The target is a bacterial protein known as Conserved protein.

Target sequence: MTPTFSDLAEAQYLLLTTFTKDGRPKPVPIWAALDTDRGDRLLVITEKKSWKVKRIRNTPRVTLATCTLRGRPTSEAVEATAAILDESQTGAVYDAIVKRYGIQGKLFTFVSKLRGGMRNNIGLELKVAESETG

Starting binder: DDDDDDDDSDSIYSKDYYDNMYMMAYFTAAALVLQGKLKEAAELIKDYGLSPKTVLSIARGFYEKYLKQ

Predicted complex (target, then binder):
């Protein structure tokens, strides 16, 4: 089943797949939160030095599917783009995660800040490829 | 860092995959502890092979920061 943007925004976990330079897929299960100020994107906190960030820098094309915590897909994958947000936006991304996930989001924010979260983590924005004929 | 990619092994299970999956599992287990859902927390700890000590440390740290006011 092809997920809608709403399906992606409501899912507990998303499978974010980034790609190596030679096109090999690297799927990772993530938390993502709808940006309630802008209804057209999902927000993610991740480590700056992770391989997914390096891959997004090389190619912003990604795919998104709903998944289990272990990353087993529960929907078809849809094409999307990922962008690395400016560090000034990191706090707003943490706020979006807390709003979406409650206690889990607060725990994530708490531990991330203890580990130097503003320096070690960065926000991503995910936008599903919009199509008139979708 | 340029052409080297330690995640370009032949496995679909990258370091990012394990790091993020376990991070989410640990915070989910800790959240269950804080909610008093200890049976569910124990099942998740067992299923994912998590450290109970680490789960409790995360939960205790959060309690002391946010609930001990």
């Amino acid at each position: 089943m092809t997920p809608t943007f709403s399906d992606l925004a409501e899912a507990q976990y998303l499978l974010l797949t980034t790609f190596t330079k030679d096109g090999r897929p690297k799927p990772v299960p993530i938390w993502a939160a709808l940006d309630t100020d802008r209804g057209d994107r999902l927000l993610v906190i991740t480590e700056k030095k992770s391989w997914k960030v390096k891959r997004i820098r090389n190619t912003p094309r990604v795919t998104l599917a709903t998944c289990t915590l272990r990353g087993r897909p529960t929907s078809e994958a849809v094409e999307a783009t990922a962008a690395i947000l400016d560090e000034s936006q990191t706090g707003a991304v943490y706020d979006a995660i807390v709003k979406r996930y409650g206690i889990q989001g607060k725990l994530f924010t708490f531990v991330s800040k203890l580990r130097g979260g503003m320096r070690n983590n960065i926000g991503l924005e995910l936008k599903v490829a919009e199509s008139e004929t979708g | 860092d340029d052409d080297d990619d330690d995640d370009d092994s032949d496995s679909i299970y990258s370091k990012d995959y394990y790091d993020n999956m376990y991070m989410m599992a640990y915070f989910t287990a800790a959240a269950l502890v804080l909610q008093g859902k200890l049976k569910e927390a124990a099942e998740l700890i067992k299923d994912y092979g998590l450290s109970p000590k680490t789960v409790l440390s995360i939960a205790r740290g959060f309690y002391e920061k946010y609930l001990k006011q």

All structures and changes in binding described here come from prediction, not from measurement.

## Trial 1: D47E

D47E leaves computed binding about the same. The binder's Asp47 makes a backbone hydrogen bond and a salt bridge with target Arg70. The longer glutamate keeps only the hydrogen bond, suggesting that the salt bridge matters little. The starting design remains the template, the best design so far, on which the next trial builds.

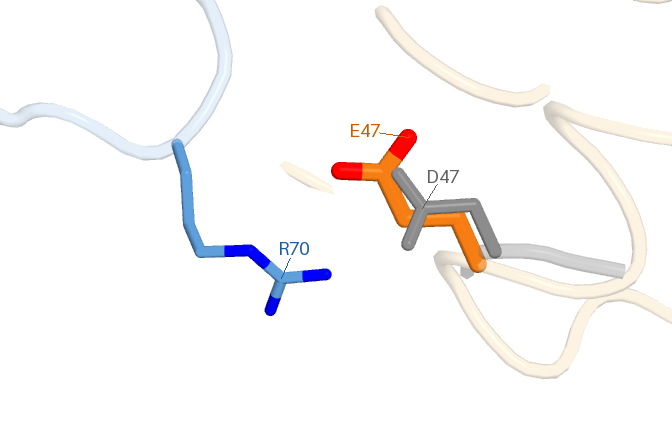
D47E beside target Arg70, with the old side chain gray, the new one orange and target residues blue. In every panel, a dashed line is a polar contact in that particular model; the discussion ignores those that don't recur across predictions.

## Trial 2: D7E and F27V

With D7E and F27V, computed binding goes up. In the binder's first helix, Asp7 contacts target Lys26, Trp51 and Arg55, whereas Glu7 finds no steady partner here. In the second helix, Val27 keeps the phenylalanine's packing against target Trp31, Leu107, Phe108 and Val111 and adds Gln104, while the binder's Met23 gains contact with target Val111 and Ser112. A smaller side chain may let this helix settle closer, although the trial cannot separate the mutations. Both enter the template.

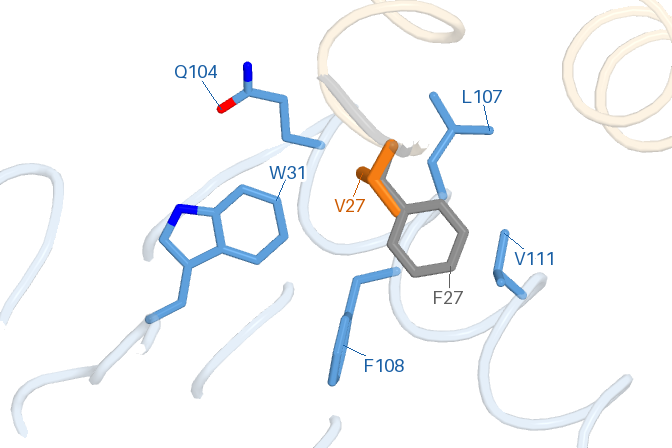
F27V among target Trp31, Gln104, Leu107, Phe108 and Val111.

## Trial 3: D8W and D19Q

Combining D8W and D19Q makes no appreciable difference to predicted binding. Binder position 8 only grazes the target, whether as aspartate or tryptophan. Gln19 removes a negative charge near target Glu47 but makes no lasting contact, and the binder's Asp16 loses its hold on target Trp51 and Arg55. Neither mutation is kept.

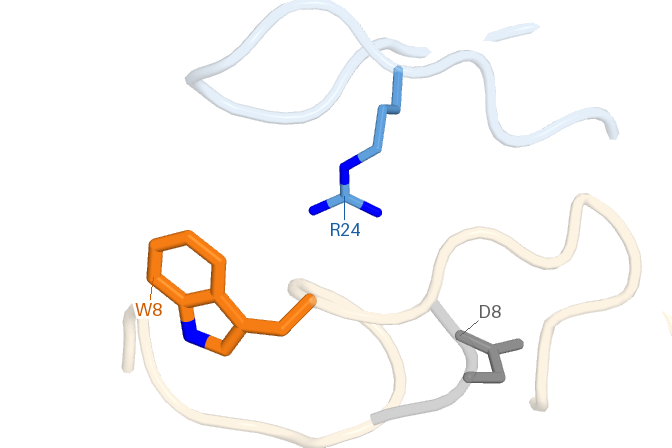
D8W near target Arg24, with the old binder laid onto the new pose.

## Trial 4: D4E and D47N

The D4E and D47N variant is an equally good predicted binder. Glu4 gives up the aspartate's packing on target Lys21. Asn47, like glutamate earlier, retains the backbone hydrogen bond to target Arg70 without the salt bridge, so a charge here seems dispensable. The template is unchanged.

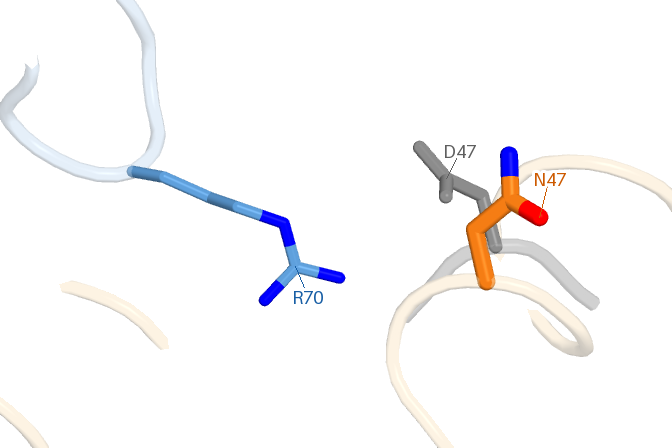
D47N beside target Arg70.

## Trial 5: D8G, Y17K, M24K and D47E

Together, D8G, Y17K, M24K and D47E send computed binding sharply down. Gly8 loses only a glancing contact, and D47E was neutral alone. Lys17 still packs on target Pro29 but loses the tyrosine's contacts with target Arg70. Lys24 hydrogen-bonds to the Pro29 backbone, yet brings a charge among target Tyr13, Ile30, Trp31 and Leu69, where methionine offered a nonpolar surface. Stripping water from that charge is a plausible cost, though no mutation can be singled out. All are discarded.

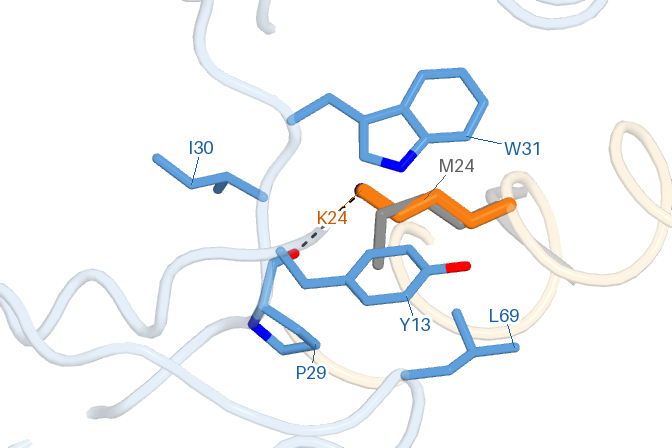
M24K among target Tyr13, Pro29, Ile30, Trp31 and Leu69.

## Trial 6: M24Y

M24Y alone gives a better predicted binder. Tyr24 keeps the methionine's packing on target Tyr13, Ile30, Trp31 and Leu69, trades Pro29 for Phe108, and hydrogen-bonds to the Trp31 backbone. Nearby, the binder's Thr28 gains a hydrogen bond to target Gln104. Tyrosine probably suits this site because its ring covers hydrophobic surface while its hydroxyl can satisfy a backbone group without introducing charge. Tyr24 joins the template.

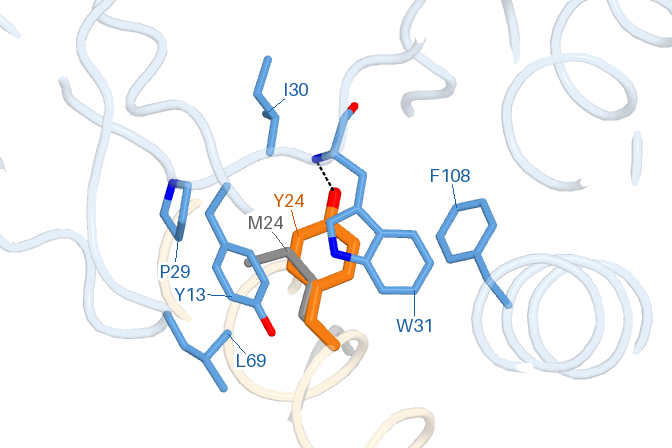
M24Y among target Tyr13, Pro29, Ile30, Trp31, Leu69 and Phe108.

## Trial 7: D6E and D19S

D6E with D19S is expected neither to help nor to hurt. Where Asp6 brushes target Trp51, Glu6 packs on target Lys26 and forms a salt bridge with Arg55. Ser19 removes the like-charge pairing with target Glu47. Both look favorable, but exposed charges are screened by water and may count for little. The template stays as it is.

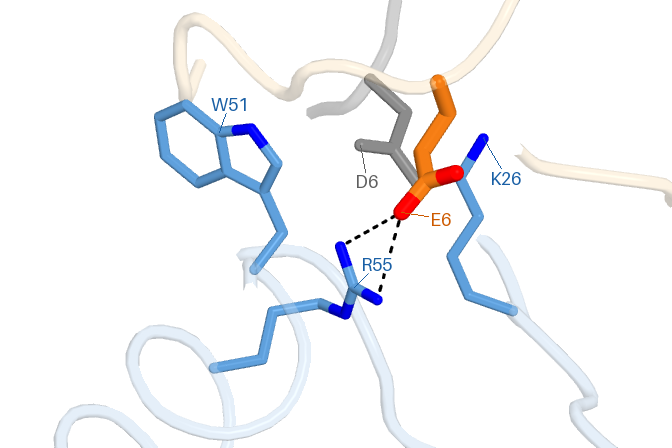
D6E near target Lys26, Trp51 and Arg55.

## Trial 8: V27F

When V27F restores the original residue, computed binding goes down. Phenylalanine and valine both pack on target Trp31, Leu107, Phe108 and Val111, so the contacts do not explain the difference. The ring may be too bulky for the space, particularly alongside the binder's Tyr24. This isolated reversal supports valine, which is retained.

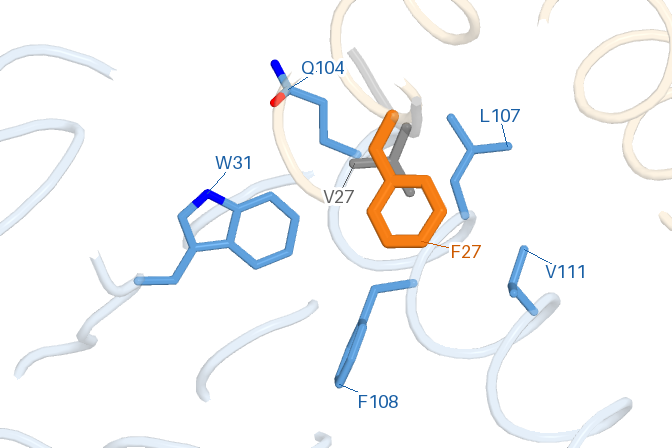
V27F among target Trp31, Gln104, Leu107, Phe108 and Val111.

## Trial 9: Y17A and Y48H

Computed binding holds level with Y17A and Y48H. Ala17 touches target Val28 in place of Pro29 and Arg70, and the lost hydrogen bond to the Arg70 backbone is now supplied by the binder's own Tyr13, which may compensate. In the third helix, His48 packs on target Leu69 and Arg70 as the tyrosine did. Neither mutation is carried forward.

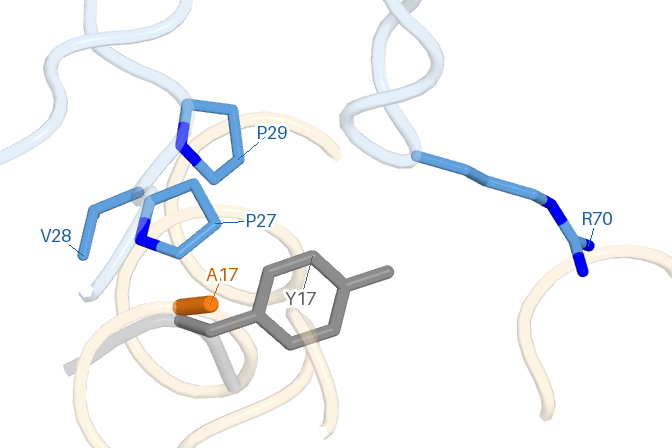
Y17A near target Pro27, Val28, Pro29 and Arg70.

## Trial 10: D5K, D8K, A30M and F62Y

The set of D5K, D8K, A30M and F62Y is expected to help. Lys5 ends a like-charge approach to target Asp22 without making a steady contact, and Lys8 only skims target Arg24. Met30 extends the alanine's packing on target Leu107 to Val111. In the fourth helix, Tyr62 keeps the phenylalanine's contacts with target Lys106, Leu107 and Phe110 and adds Ile103. Fuller coverage of this largely hydrophobic target helix could explain the gain, as could less charge repulsion. All four enter the template and share the credit.

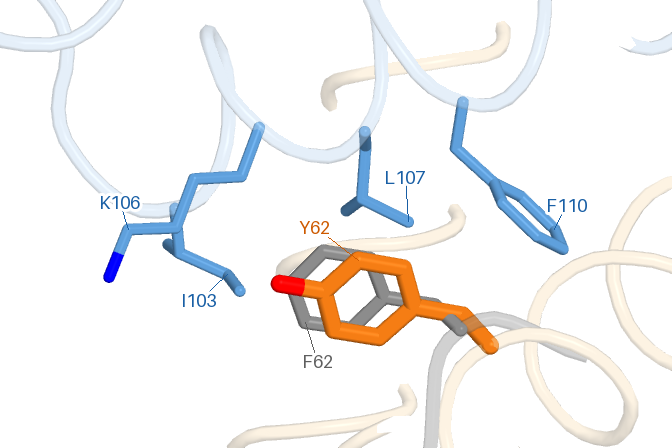
F62Y against target Ile103, Lys106, Leu107 and Phe110.

## Trial 11: D3N, S9E, D10S and N20R

D3N, S9E, D10S and N20R yield a comparable predicted binder. The first three give up the binder's hydrogen bonds to target Trp51, Arg24 and Lys26 and a salt bridge with Arg24. Arg20 replaces the asparagine's bond to the target's Pro29 backbone with one to Ile45, adds packing on Thr46 and Phe108, and pairs with Glu47, though it lies close to the positive Lys52. Gains and losses may cancel, and none of the mutations is adopted.

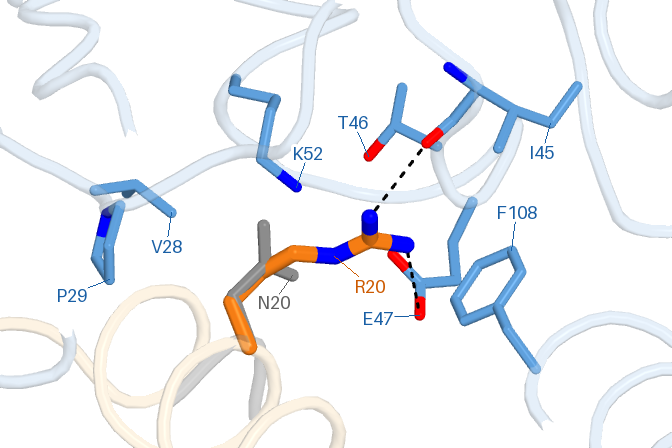
N20R among target Val28, Pro29, Ile45, Thr46, Glu47, Lys52 and Phe108.

## Trial 12: D6P, K8H, M21I and Y48L

Predicted binding hardly moves with D6P, K8H, M21I and Y48L. Pro6 loses the aspartate's bonds to target Lys26 and Arg55, and His8 has no steady partner. Ile21 adds target Pro29 to the methionine's contacts with Leu69 and Arg70, while Leu48 keeps Arg70 but loses Leu69. This patch appears to accept several nonpolar shapes. The template is retained.

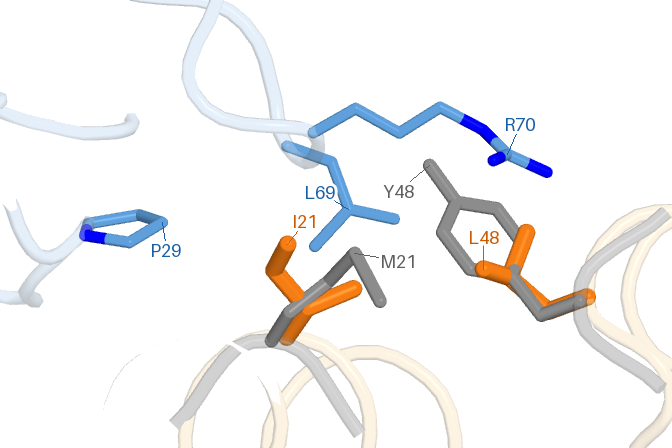
M21I and Y48L beside target Pro29, Leu69 and Arg70.

## Trial 13: E7N, S9T, A31E and I58Y

E7N, S9T, A31E and I58Y have no clear net effect on computed binding. In the template, Glu7 has come to contact target Thr20, Arg24, Trp51 and Arg55, but Asn7 keeps only the backbone bond to Arg24. Thr9 loses the serine's bond to target Lys26. Glu31 hydrogen-bonds to target Gln104 as the binder's Thr28 lets go of it, and Tyr58 exchanges target Phe110 for Val111 and bonds to Arg115. These trades are not kept.

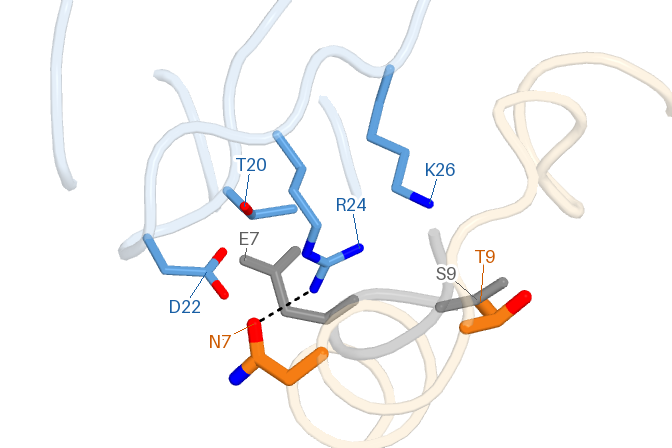
E7N and S9T near target Thr20, Asp22, Arg24 and Lys26, with the old binder laid onto the new pose.

## Trial 14: D3S, A25E, Y48M and Y62R

With D3S, A25E, Y48M and Y62R, the design is a much poorer predicted binder. It cannot be placed reliably on the target, so only the old contacts offer clues. Asp3 held target Trp51, and Tyr48 packed on Leu69 and Arg70, but both binder positions have tolerated other changes. Glu25 puts a charge where alanine lay near target Leu69, and Arg62 replaces a ring that covered target Ile103, Lys106, Leu107 and Phe110. Either charge could disturb hydrophobic packing. The variant is dropped.

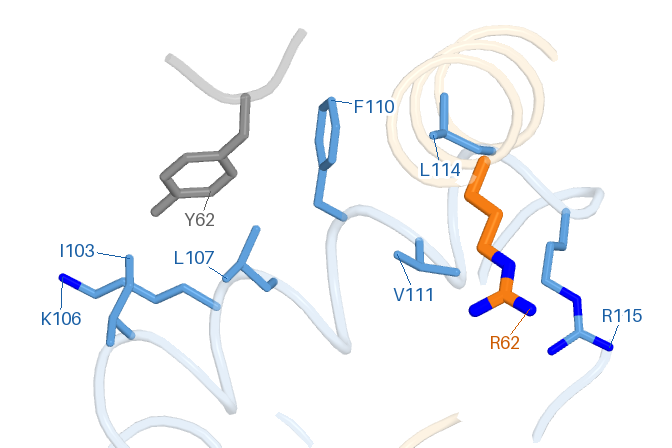
Y62R near target Ile103, Lys106, Leu107, Phe110, Val111, Leu114 and Arg115, with the variant laid onto the earlier design's pose.

## Trial 15: D3K, D4Y, Y17I and T28H

Computed binding is essentially unchanged by D3K, D4Y, Y17I and T28H. Despite its reversed charge, Lys3 keeps the packing and backbone bond with target Trp51, which binder position 4 still only brushes. Ile17 packs on target Pro27 and Pro29 while releasing Arg70, and His28 rests on target Gln104 instead of hydrogen-bonding to it. These positions seem permissive, and the template stands.

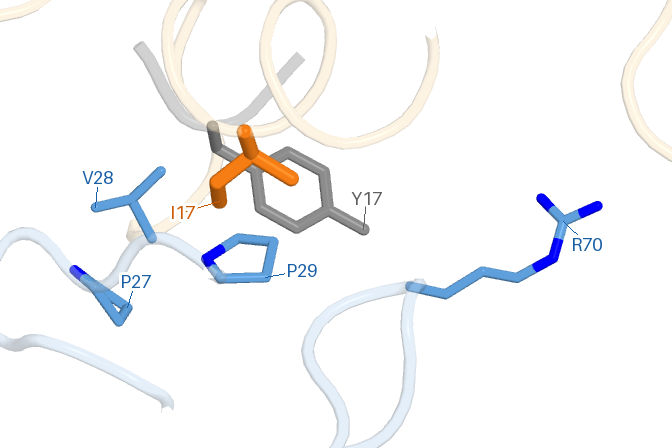
Y17I near target Pro27, Val28, Pro29 and Arg70.

## Trial 16: L34M

L34M is expected to hurt. At this position in the binder's second helix, both side chains pack on target Leu107, so the contacts leave the loss unexplained. Branched leucine may fit more snugly, or lose less freedom on binding than flexible methionine. Leu34 stays.

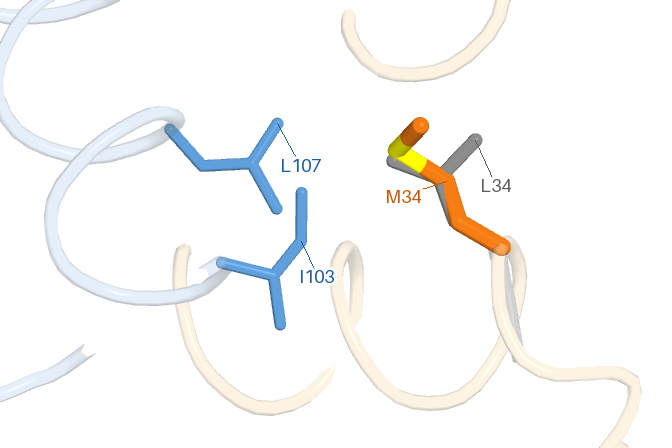
L34M beside target Ile103 and Leu107.

## Trial 17: K8D, I12E, Y48L and Y62F

Computed binding goes down with K8D, I12E, Y48L and Y62F. Asp8 gains a salt bridge and a backbone bond with target Arg24, but the binder's Asp6 and Glu7 lose backbone bonds. Glu12 sets a charge against target Pro27, where isoleucine packed. Leu48 loses target Leu69, as it did in a neutral trial, and Phe62 loses target Ile103. Poorer nonpolar packing may outweigh the new salt bridge, though the cause is not isolated. None is kept.

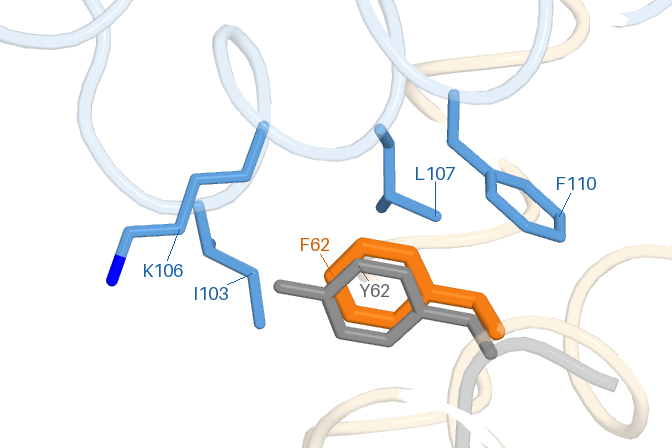
Y62F against target Ile103, Lys106, Leu107 and Phe110.

## Trial 18: E7S, I12V, A31V and Y66V

E7S, I12V, A31V and Y66V make a poorer predicted binder. Ser7 loses the glutamate's contacts with target Thr20, Arg24, Trp51 and Arg55, and Val12 scarcely reaches target Pro27. Val31 packs more fully than alanine on target Ile103, Gln104 and Leu107, while Val66 still touches target Phe110. The binder's Asp3, Asp6 and Ser9 also lose backbone bonds, so a loosened N-terminal segment is one possible cause. The template is unchanged.

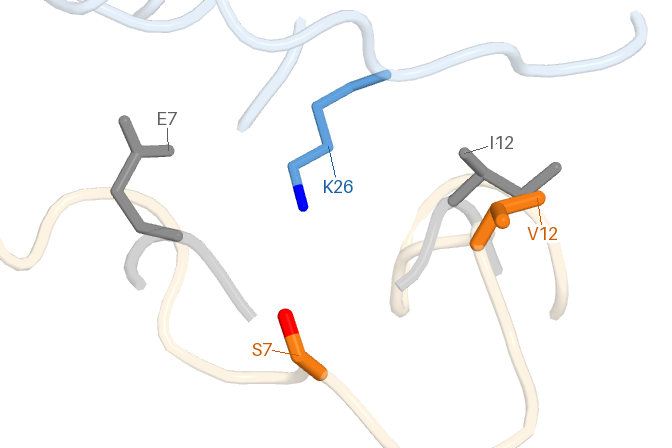
E7S and I12V near target Lys26, with the old binder laid onto the new pose.

## What the predictions favor

The best design is the template from trial 10, carrying D5K, D7E, D8K, M24Y, F27V, A30M and F62Y. It is a far better predicted binder than the start, with a confidently modelled interface.

Final binder: DDDDKDEKSDSIYSKDYYDNMYMYAYVTAMALVLQGKLKEAAELIKDYGLSPKTVLSIARGYYEKYLKQ

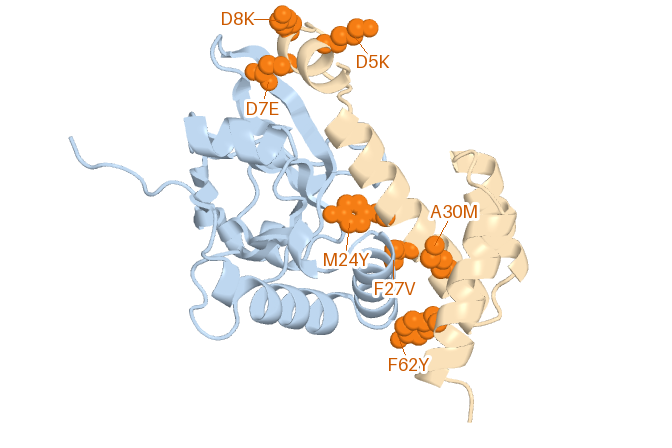
The final complex, with the target pale blue, the binder pale orange and side chains that differ from the start as orange spheres.

The predictions favor well-fitted hydrophobic packing from the binder's second helix, and single mutations give the firmest evidence. Position 24 prefers tyrosine, which packs around target Trp31 and bonds to its backbone. Position 27 prefers compact valine to phenylalanine against target Trp31, Leu107 and Phe108, and position 34 prefers leucine to methionine against target Leu107.

Support for the binder's Met30 and Tyr62, which extend coverage of the target helix from Ile103 to Val111, comes only from combined mutations. The same holds for Ile12 against target Pro27, where both replacements occur in poorer predicted binders.

Binder positions 17, 21, 47 and 48, around target Pro29, Leu69 and Arg70, accept some variety, and added salt bridges at the acidic N-terminus bring no evident predicted gain. The changes to avoid are extra bulk at position 27 and, more tentatively, charges at binder positions 12, 24, 25 and 62, where the target presents mostly nonpolar surface.